Designing a minibinder against a Claviceps DUF985 protein

A phenylalanine on a target loop, met by both helices of a 65-residue minibinder, is the landmark of this site on the DUF985 domain-containing protein from Claviceps. Prolines, other aromatic rings and several charged side chains make up much of the remaining surface.

Target sequence: MATTSTAKDVIAALNLKPHPEKGFFAETFRDPEPSSEGRAPSTYIYYLLEGEAGLSHWHRVLDAVEVWHYYAGAPLRLSLSWNDGKPVRDVLLGPDVCNGQRPQVIVERGEWQHAQSLGDWTLVGCSVAPGFDFKNFEMAKPGWEPNGAGDRK

Starting binder: GKSEEYEEELEALKTYQEAMFEYLDELLEEAIRQGDIEEVEKILEFMEFMKELFDEEFEEIREQQ

The predicted pose of the binder on its target:
């Protein structure tokens, strides 16, 4: 992908819509074969976050594992916490695996997360299994931080 | 000038808000069709949360002019 594409170019090309917690996204897959409880087995999105948007709000998915996949743009800092008093864990999502970046990062069930693009924009994929729904989603109010967020070690 | 920047910022936020609520409405309609009462309630709670967040952002833009 050319390094001169703007966030607006990517949003238009992928027909991305505003995401509830900042940025833009599109659901690209929702498995139509529901479980016995009616939940899709998995869902996938494109997600674009601009550096100017700042930090997303802290949020979590209670009963599903989420995987972030780097696709393009600047690296993204993904911050993770169990809200248990331990320091926030930062992971650098990006393509430079030889220099401390990871193109794939797993967020465990119930783990709090938020993200910051480290440049003009970052495009990622997010997969959630079992599939995303709002009854298993929790977004913190602006300004909330997990226990231990200010005590990095 | 400043007037043009203010109008552009306001219009961008309105466009963002409209598209986001359009998407949330689609999710709500699907949850209703499936009879998923808990999901309906959670989507509605989230829509109210987002409305409050947007109201704060609109107020901030208005105070900057």
């Amino acid at each position: 992908m050319a390094t001169t594409s703007t966030a607006k170019d990517v949003i238009a090309a992928l027909n991305l819509k505003p995401h509830p917690e900042k940025g833009f996204f599109a659901e690209t897959f929702r498995d139509p074969e529901p479980s016995s409880e009616g939940r899709a087995p998995s869902t996938y999105i494109y997600y674009l976050l601009e550096g100017e948007a700042g930090l997303s709000h802290w949020h979590r998915v209670l009963d599903a594992v989420e995987v972030w996949h780097y696709y393009a743009g600047a690296p993204l800092r993904l911050s993770l916490s169990w809200n248990d008093g331990k320091p926030v864990r930062d992971v650098l999502l990006g393509p430079d695996v030889c220099n401390g970046q990871r193109p794939q990062v797993i967020v465990e069930r119930g783990e709090w997360q938020h993200a910051q693009s480290l440049g003009d924009w970052t495009l990622v994929g997010c997969s959630v299994a079992p599939g995303f729904d709002f009854k298993n989603f929790e977004m913190a109010k602006p300004g909330w931080e997990p226990n231990g967020a200010g005590d990095r070690k | 000038g400043k007037s043009e920047e203010y109008e552009e910022e306001l219009e961008a936020l309105k466009t963002y808000q409209e598209a986001m609520f359009e998407y949330l409405d689609e999710l709500l309609e699907e949850a209703i069709r499936q009879g998923d009462i808990e999901e309906v309630e959670k989507i509605l709670e989230f829509m109210e949360f987002m409305k409050e967040l947007f109201d704060e952002e609109f107020e901030e833009i208005r105070e900057q002019q």

All structures here are predictions, and each outcome comes from scoring a predicted interface, with nothing measured. Every variant mutates the binder and is compared with the best design so far, from which it is made.

Q: Binder M20, in the first helix, rests against target P18. What does M20V do?

A: The variant scores above the starting design, and V20 is kept. Valine touches both P18 and P20 of the target, and binder Y23 now reaches that second proline too. A compact side chain may let the helix settle closer.

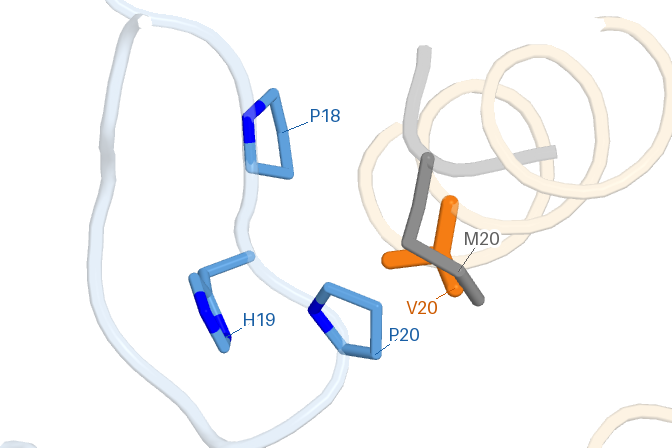
M20V near target P18, H19 and P20, with the old side chain gray, the new one orange and target residues blue. Here and below, any dashes link polar atoms that lie close in one sampled model; the description keeps to bonds found in a majority of the models.

Q: In the second helix, E38 touches target K135, and K42 lies against target F134 and K135. How do E38Q and K42E fare together?

A: They are far inferior by the score and are dropped. The model cannot place the binder reliably, and neither mutation can be blamed alone.

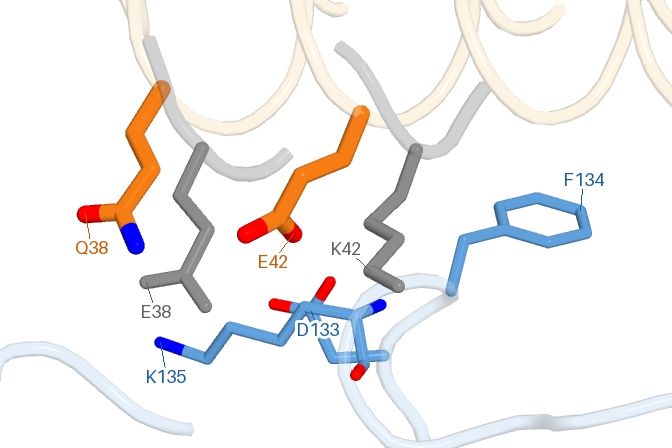
E38Q and K42E beside target D133, F134 and K135.

Q: I43, in the second helix, leans on target F134. What happens with I43T?

A: This variant is much less likely to bind, by the model, and I43 stays. No dependable pose emerges. In this background, the smaller, more polar threonine may give the target ring too little support.

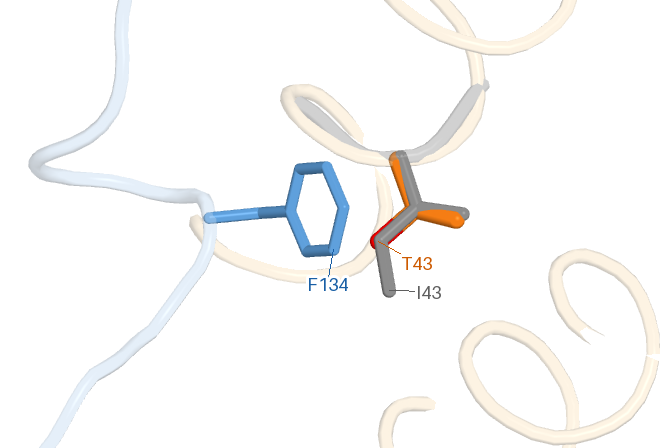
I43T near target F134, with the variant laid onto the earlier design's pose.

Q: What if I43T, beside target F134, is paired with L53V, whose leucine meets target H57 and P142 farther along the helix?

A: The pair underperforms badly in silico and is discarded. Its placement is uncertain, and since I43T alone does the same, this says little about L53V.

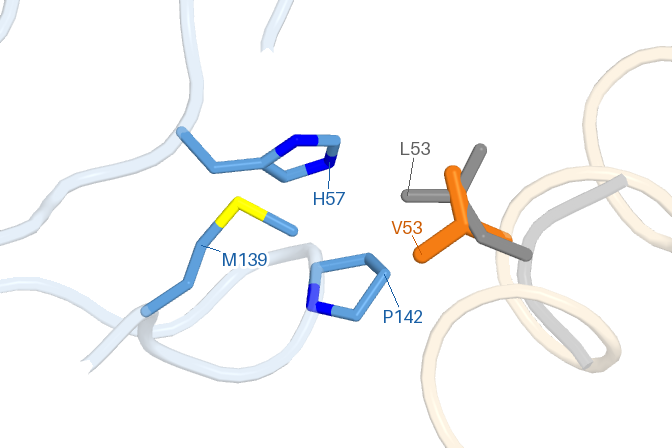
L53V with target H57, M139 and P142.

Q: L24, in the first helix, only grazes target P20 and F134. How does L24F compare?

A: It scores far below the best design so far, so L24 remains. There is no trustworthy pose to inspect, but the ring may be too bulky here.

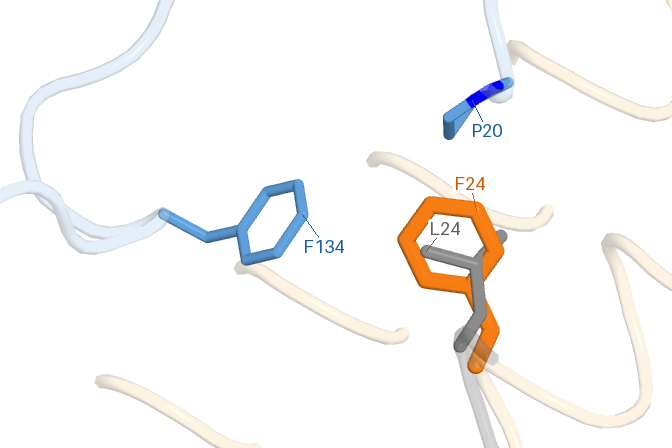
L24F near target P20 and F134.

Q: Binder V20 sits against target P18 and P20. What follows from V20K?

A: The variant is predicted to bind much more weakly, and valine stays. The model finds no clear docking, perhaps because a long, charged side chain suits the nonpolar proline rings poorly.

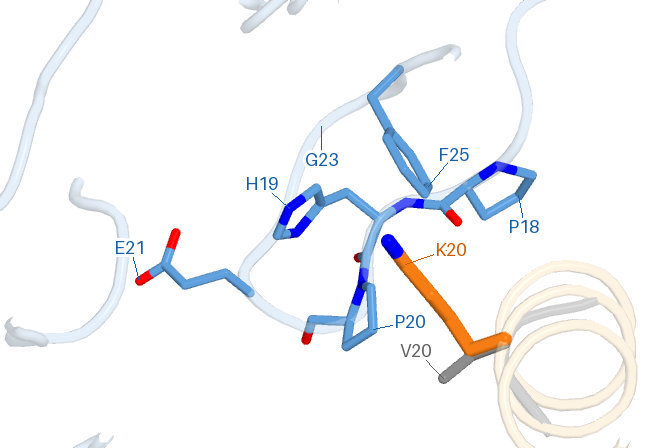
V20K, superimposed on the earlier pose, among target P18, H19, P20, E21, G23 and F25.

Q: Y23, in the first helix, covers target P20 and F25. What is the effect of Y23R?

A: By the score it is far inferior, and it is rejected. The binder's position is unresolved. Arginine probably cannot replace an aromatic face against proline and phenylalanine.

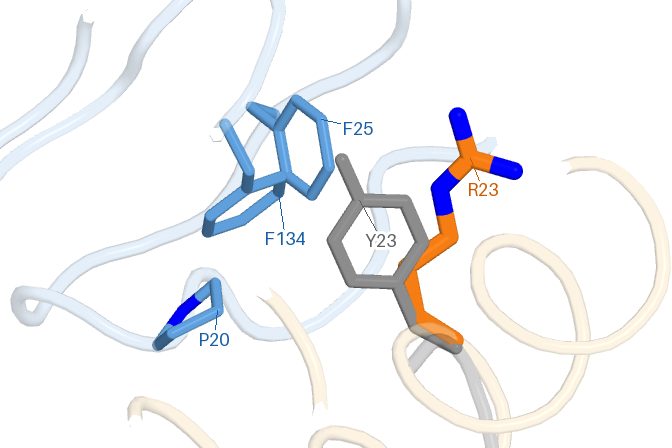
Y23R, overlaid on the earlier pose, with target P20, F25 and F134.

Q: In the second helix, E39 hydrogen-bonds to the backbone of target F134 and K135 but lies against the negatively charged D133, while binder E56 brushes target P142. What do E39N and E56M bring?

A: The variant outperforms the best design so far in silico, and both mutations carry forward. N39 hydrogen-bonds to target D133 and the K135 backbone, M56 finds no consistent partner, and binder K42 leaves target F134. Trading repulsion for a hydrogen bond is a plausible reason, though neither mutation is tested alone.

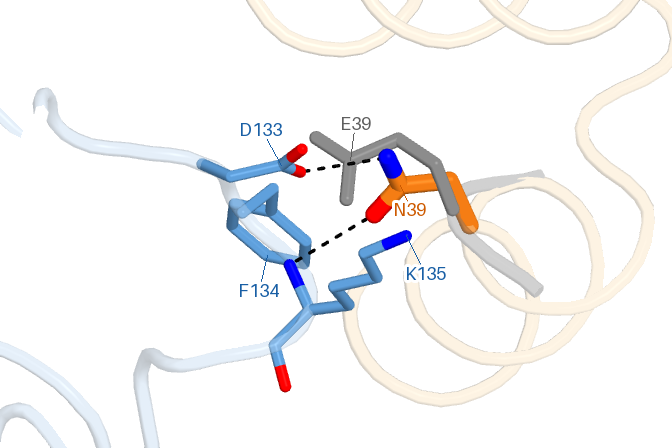
E39N beside target D133, F134 and K135.

Q: F46, midway along the second helix, nestles among target P20, F134, F137 and M139. How does F46Y do?

A: It is inferior by the score, so F46 is retained. Tyrosine touches the same residues, leaving the result unexplained by contacts. Its hydroxyl may be costly to bury in such nonpolar surroundings.

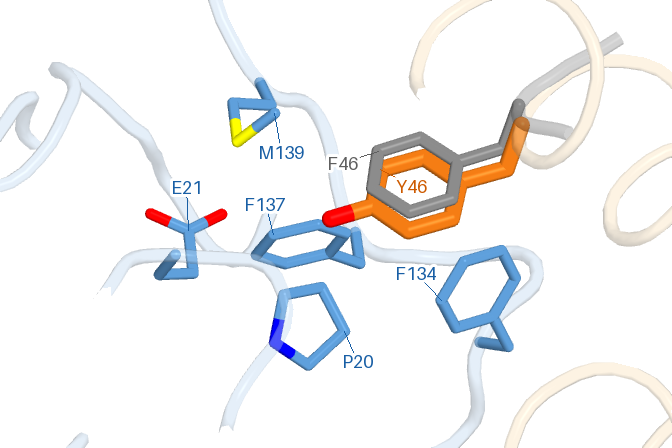
F46Y among target P20, E21, F134, F137 and M139.

Q: Binder L53 contacts target H57 and P142. What does L53V do on its own?

A: This variant is predicted to bind much more tightly, and V53 is adopted. Valine keeps target P142 and gives up H57, suggesting that leucine crowds this spot.

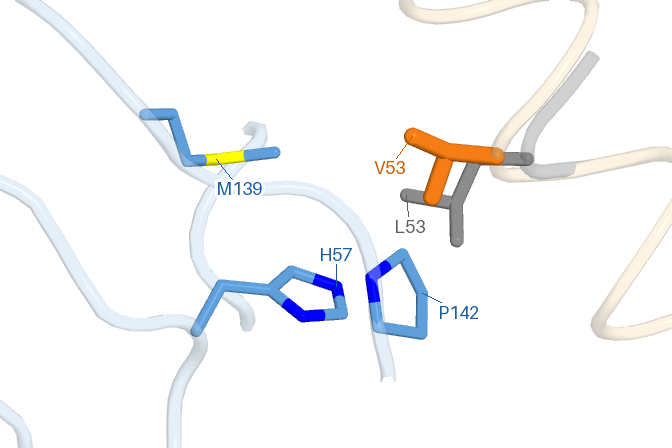
L53V next to target H57, M139 and P142.

Q: Y16, in the first helix, touches target P18, K22 and F24 and hydrogen-bonds to the target backbone at H19 and G23. What comes of Y16M?

A: It scores far below the best design so far and is set aside. Methionine still meets target P18 and F24, but probably suffers from losing the hydrogen bonds with no polar interaction in their place.

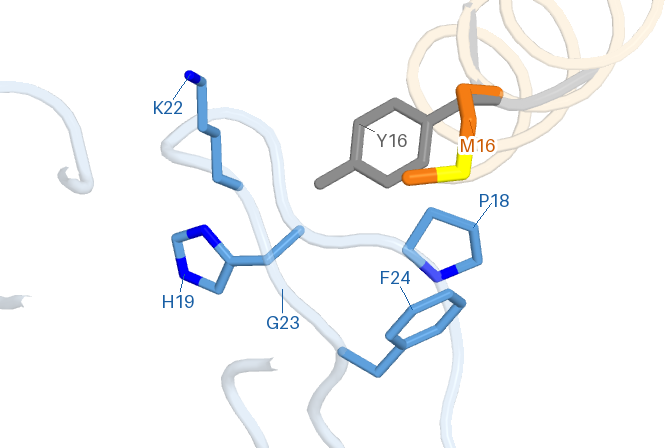
Y16M with target P18, H19, K22, G23 and F24.

Q: D36, in the binder's loop, lies near the like-charged target D133, and V53 rests on target P142. How do D36Y and V53W fare?

A: Binding becomes much less likely, by the model, and neither is kept. Y36 makes no lasting contact, while W53 spreads over target H57, K141 and P142. Binder K42 regains target F134, but N39 loses its bond to the target K135 backbone. Crowding by tryptophan is plausible, although D36Y may contribute.

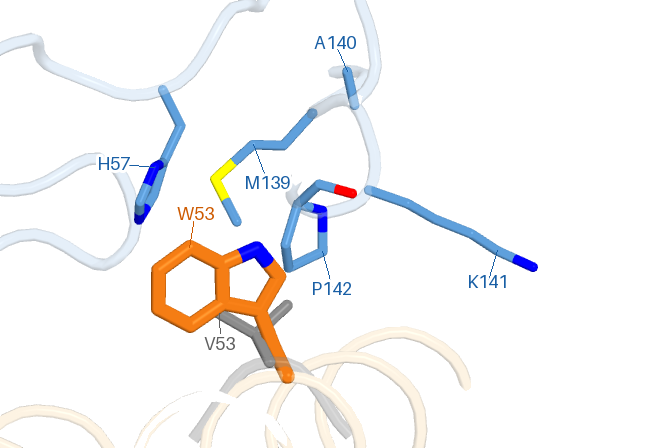
V53W with target H57, M139, A140, K141 and P142.

Q: Binder Y16 lies on target P18, K22 and F24 and bonds to the nearby backbone, while I43 touches target F134. What about Y16E with I43T?

A: The combination is superior by the score, and both mutations are kept. Binder E16 and E57 form salt bridges with target K22. T43 only skims target F134, while binder K42 returns to that ring and hydrogen-bonds to the target F137 backbone. These gains may offset threonine's earlier cost, but Y16E is not tested separately.

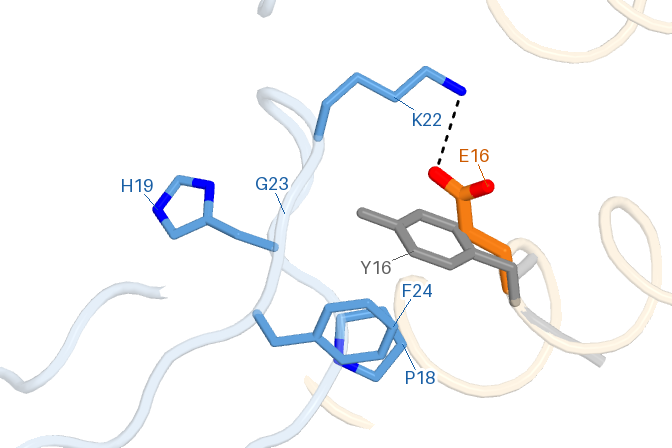
Y16E near target P18, H19, K22, G23 and F24.

Q: Binder K42 meets target F134, K135 and the F137 backbone, and E52, in the same helix, forms a salt bridge with target K141. What do K42D and E52M do?

A: They underperform heavily in silico and are dropped. No reliable complex is predicted. Losing either lysine's reach or the salt bridge could be responsible.

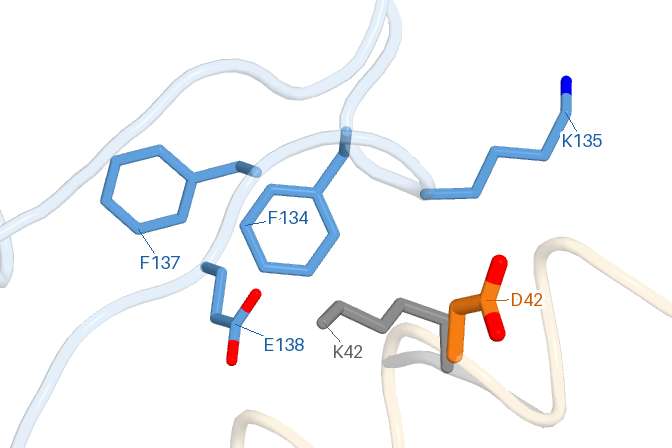
K42D, placed on the earlier pose, with target F134, K135, F137 and E138.

Q: Binder V20 still lies on target P18 and P20. What does the reversal V20M show?

A: It is predicted to bind far more weakly, so V20 stays. Methionine keeps both prolines and adds target H19, but binder E16 loses its salt bridge to target K22, and binder E57 its hydrogen bond to target H57. The longer side chain seems to push neighboring contacts out of reach.

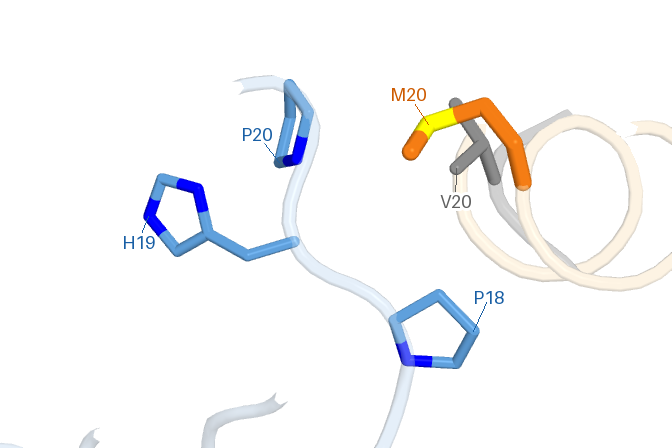
V20M against target P18, H19 and P20.

Q: L27, in the first helix, touches target F134, and binder F46 sits among target P20, F134, F137 and M139. How do L27Y and F46Y compare?

A: The variant scores far below the best design so far and is discarded. Y46 keeps the same neighbors, and Y27 touches target D133 and F134, bonding to the latter's backbone. Despite other new contacts, binder N39, K42 and E57 lose hydrogen bonds to target D133, F137 and H57, respectively. Added bulk may shift the interface, though the share due to L27Y is unknown.

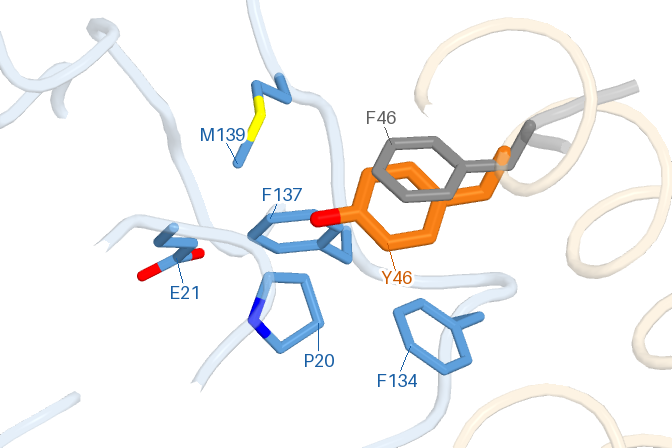
F46Y with target P20, E21, F134, F137 and M139.

Q: In the first helix, A19 touches target P18, and Y23 lies over target P20 and F25. What results from A19N with Y23R?

A: By the model, the pair is far less likely to bind, and neither is retained. The pose is uncertain, as with Y23R alone, so the effect of A19N cannot be separated.

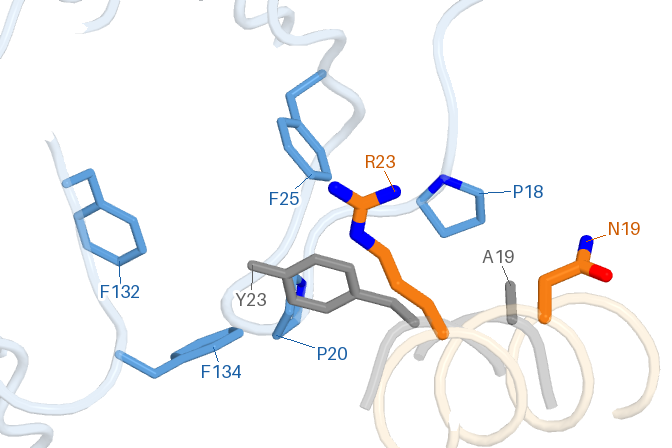
A19N and Y23R near target P18, P20, F25, F132 and F134.

The best design overall carries Y16E, M20V, E39N, I43T, L53V and E56M. It scores far above the start, and its interface is predicted with confidence.

Final binder: GKSEEYEEELEALKTEQEAVFEYLDELLEEAIRQGDIENVEKTLEFMEFMKEVFDMEFEEIREQQ

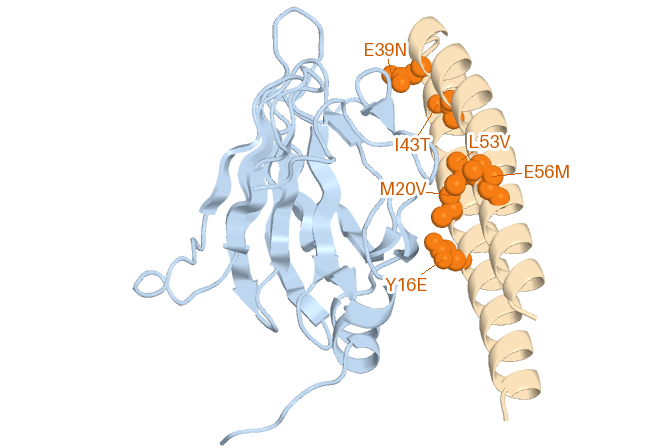
The final complex, with the target pale blue, the binder pale orange and side chains that differ from the start as orange spheres.

Against this target, the predictions favor a closely fitted nonpolar center. Binder F46 sits among target P20, F134, F137 and M139, and binder Y23 supplies a ring against target P20 and F25. Binder A19, L27, F49 and M50 extend that surface. Compact valines are preferred at position 20, against target P18 and P20, and at position 53, against target P142.

Around the edge, the predictions favor complementary polar groups, although the evidence comes mostly from paired mutations. These are acidic residues at binder positions 16 and 57 for target K22 and at 52 for target K141, a neutral amide at 39 for target D133, and lysine at 42 for the target F137 backbone. They disfavor long or charged side chains at 20, arginine at 23, a hydroxyl on the ring at 46, and extra bulk at 24 or 53. Methionine at 16 also scores poorly, and threonine at 43 scores well only in the company of Y16E.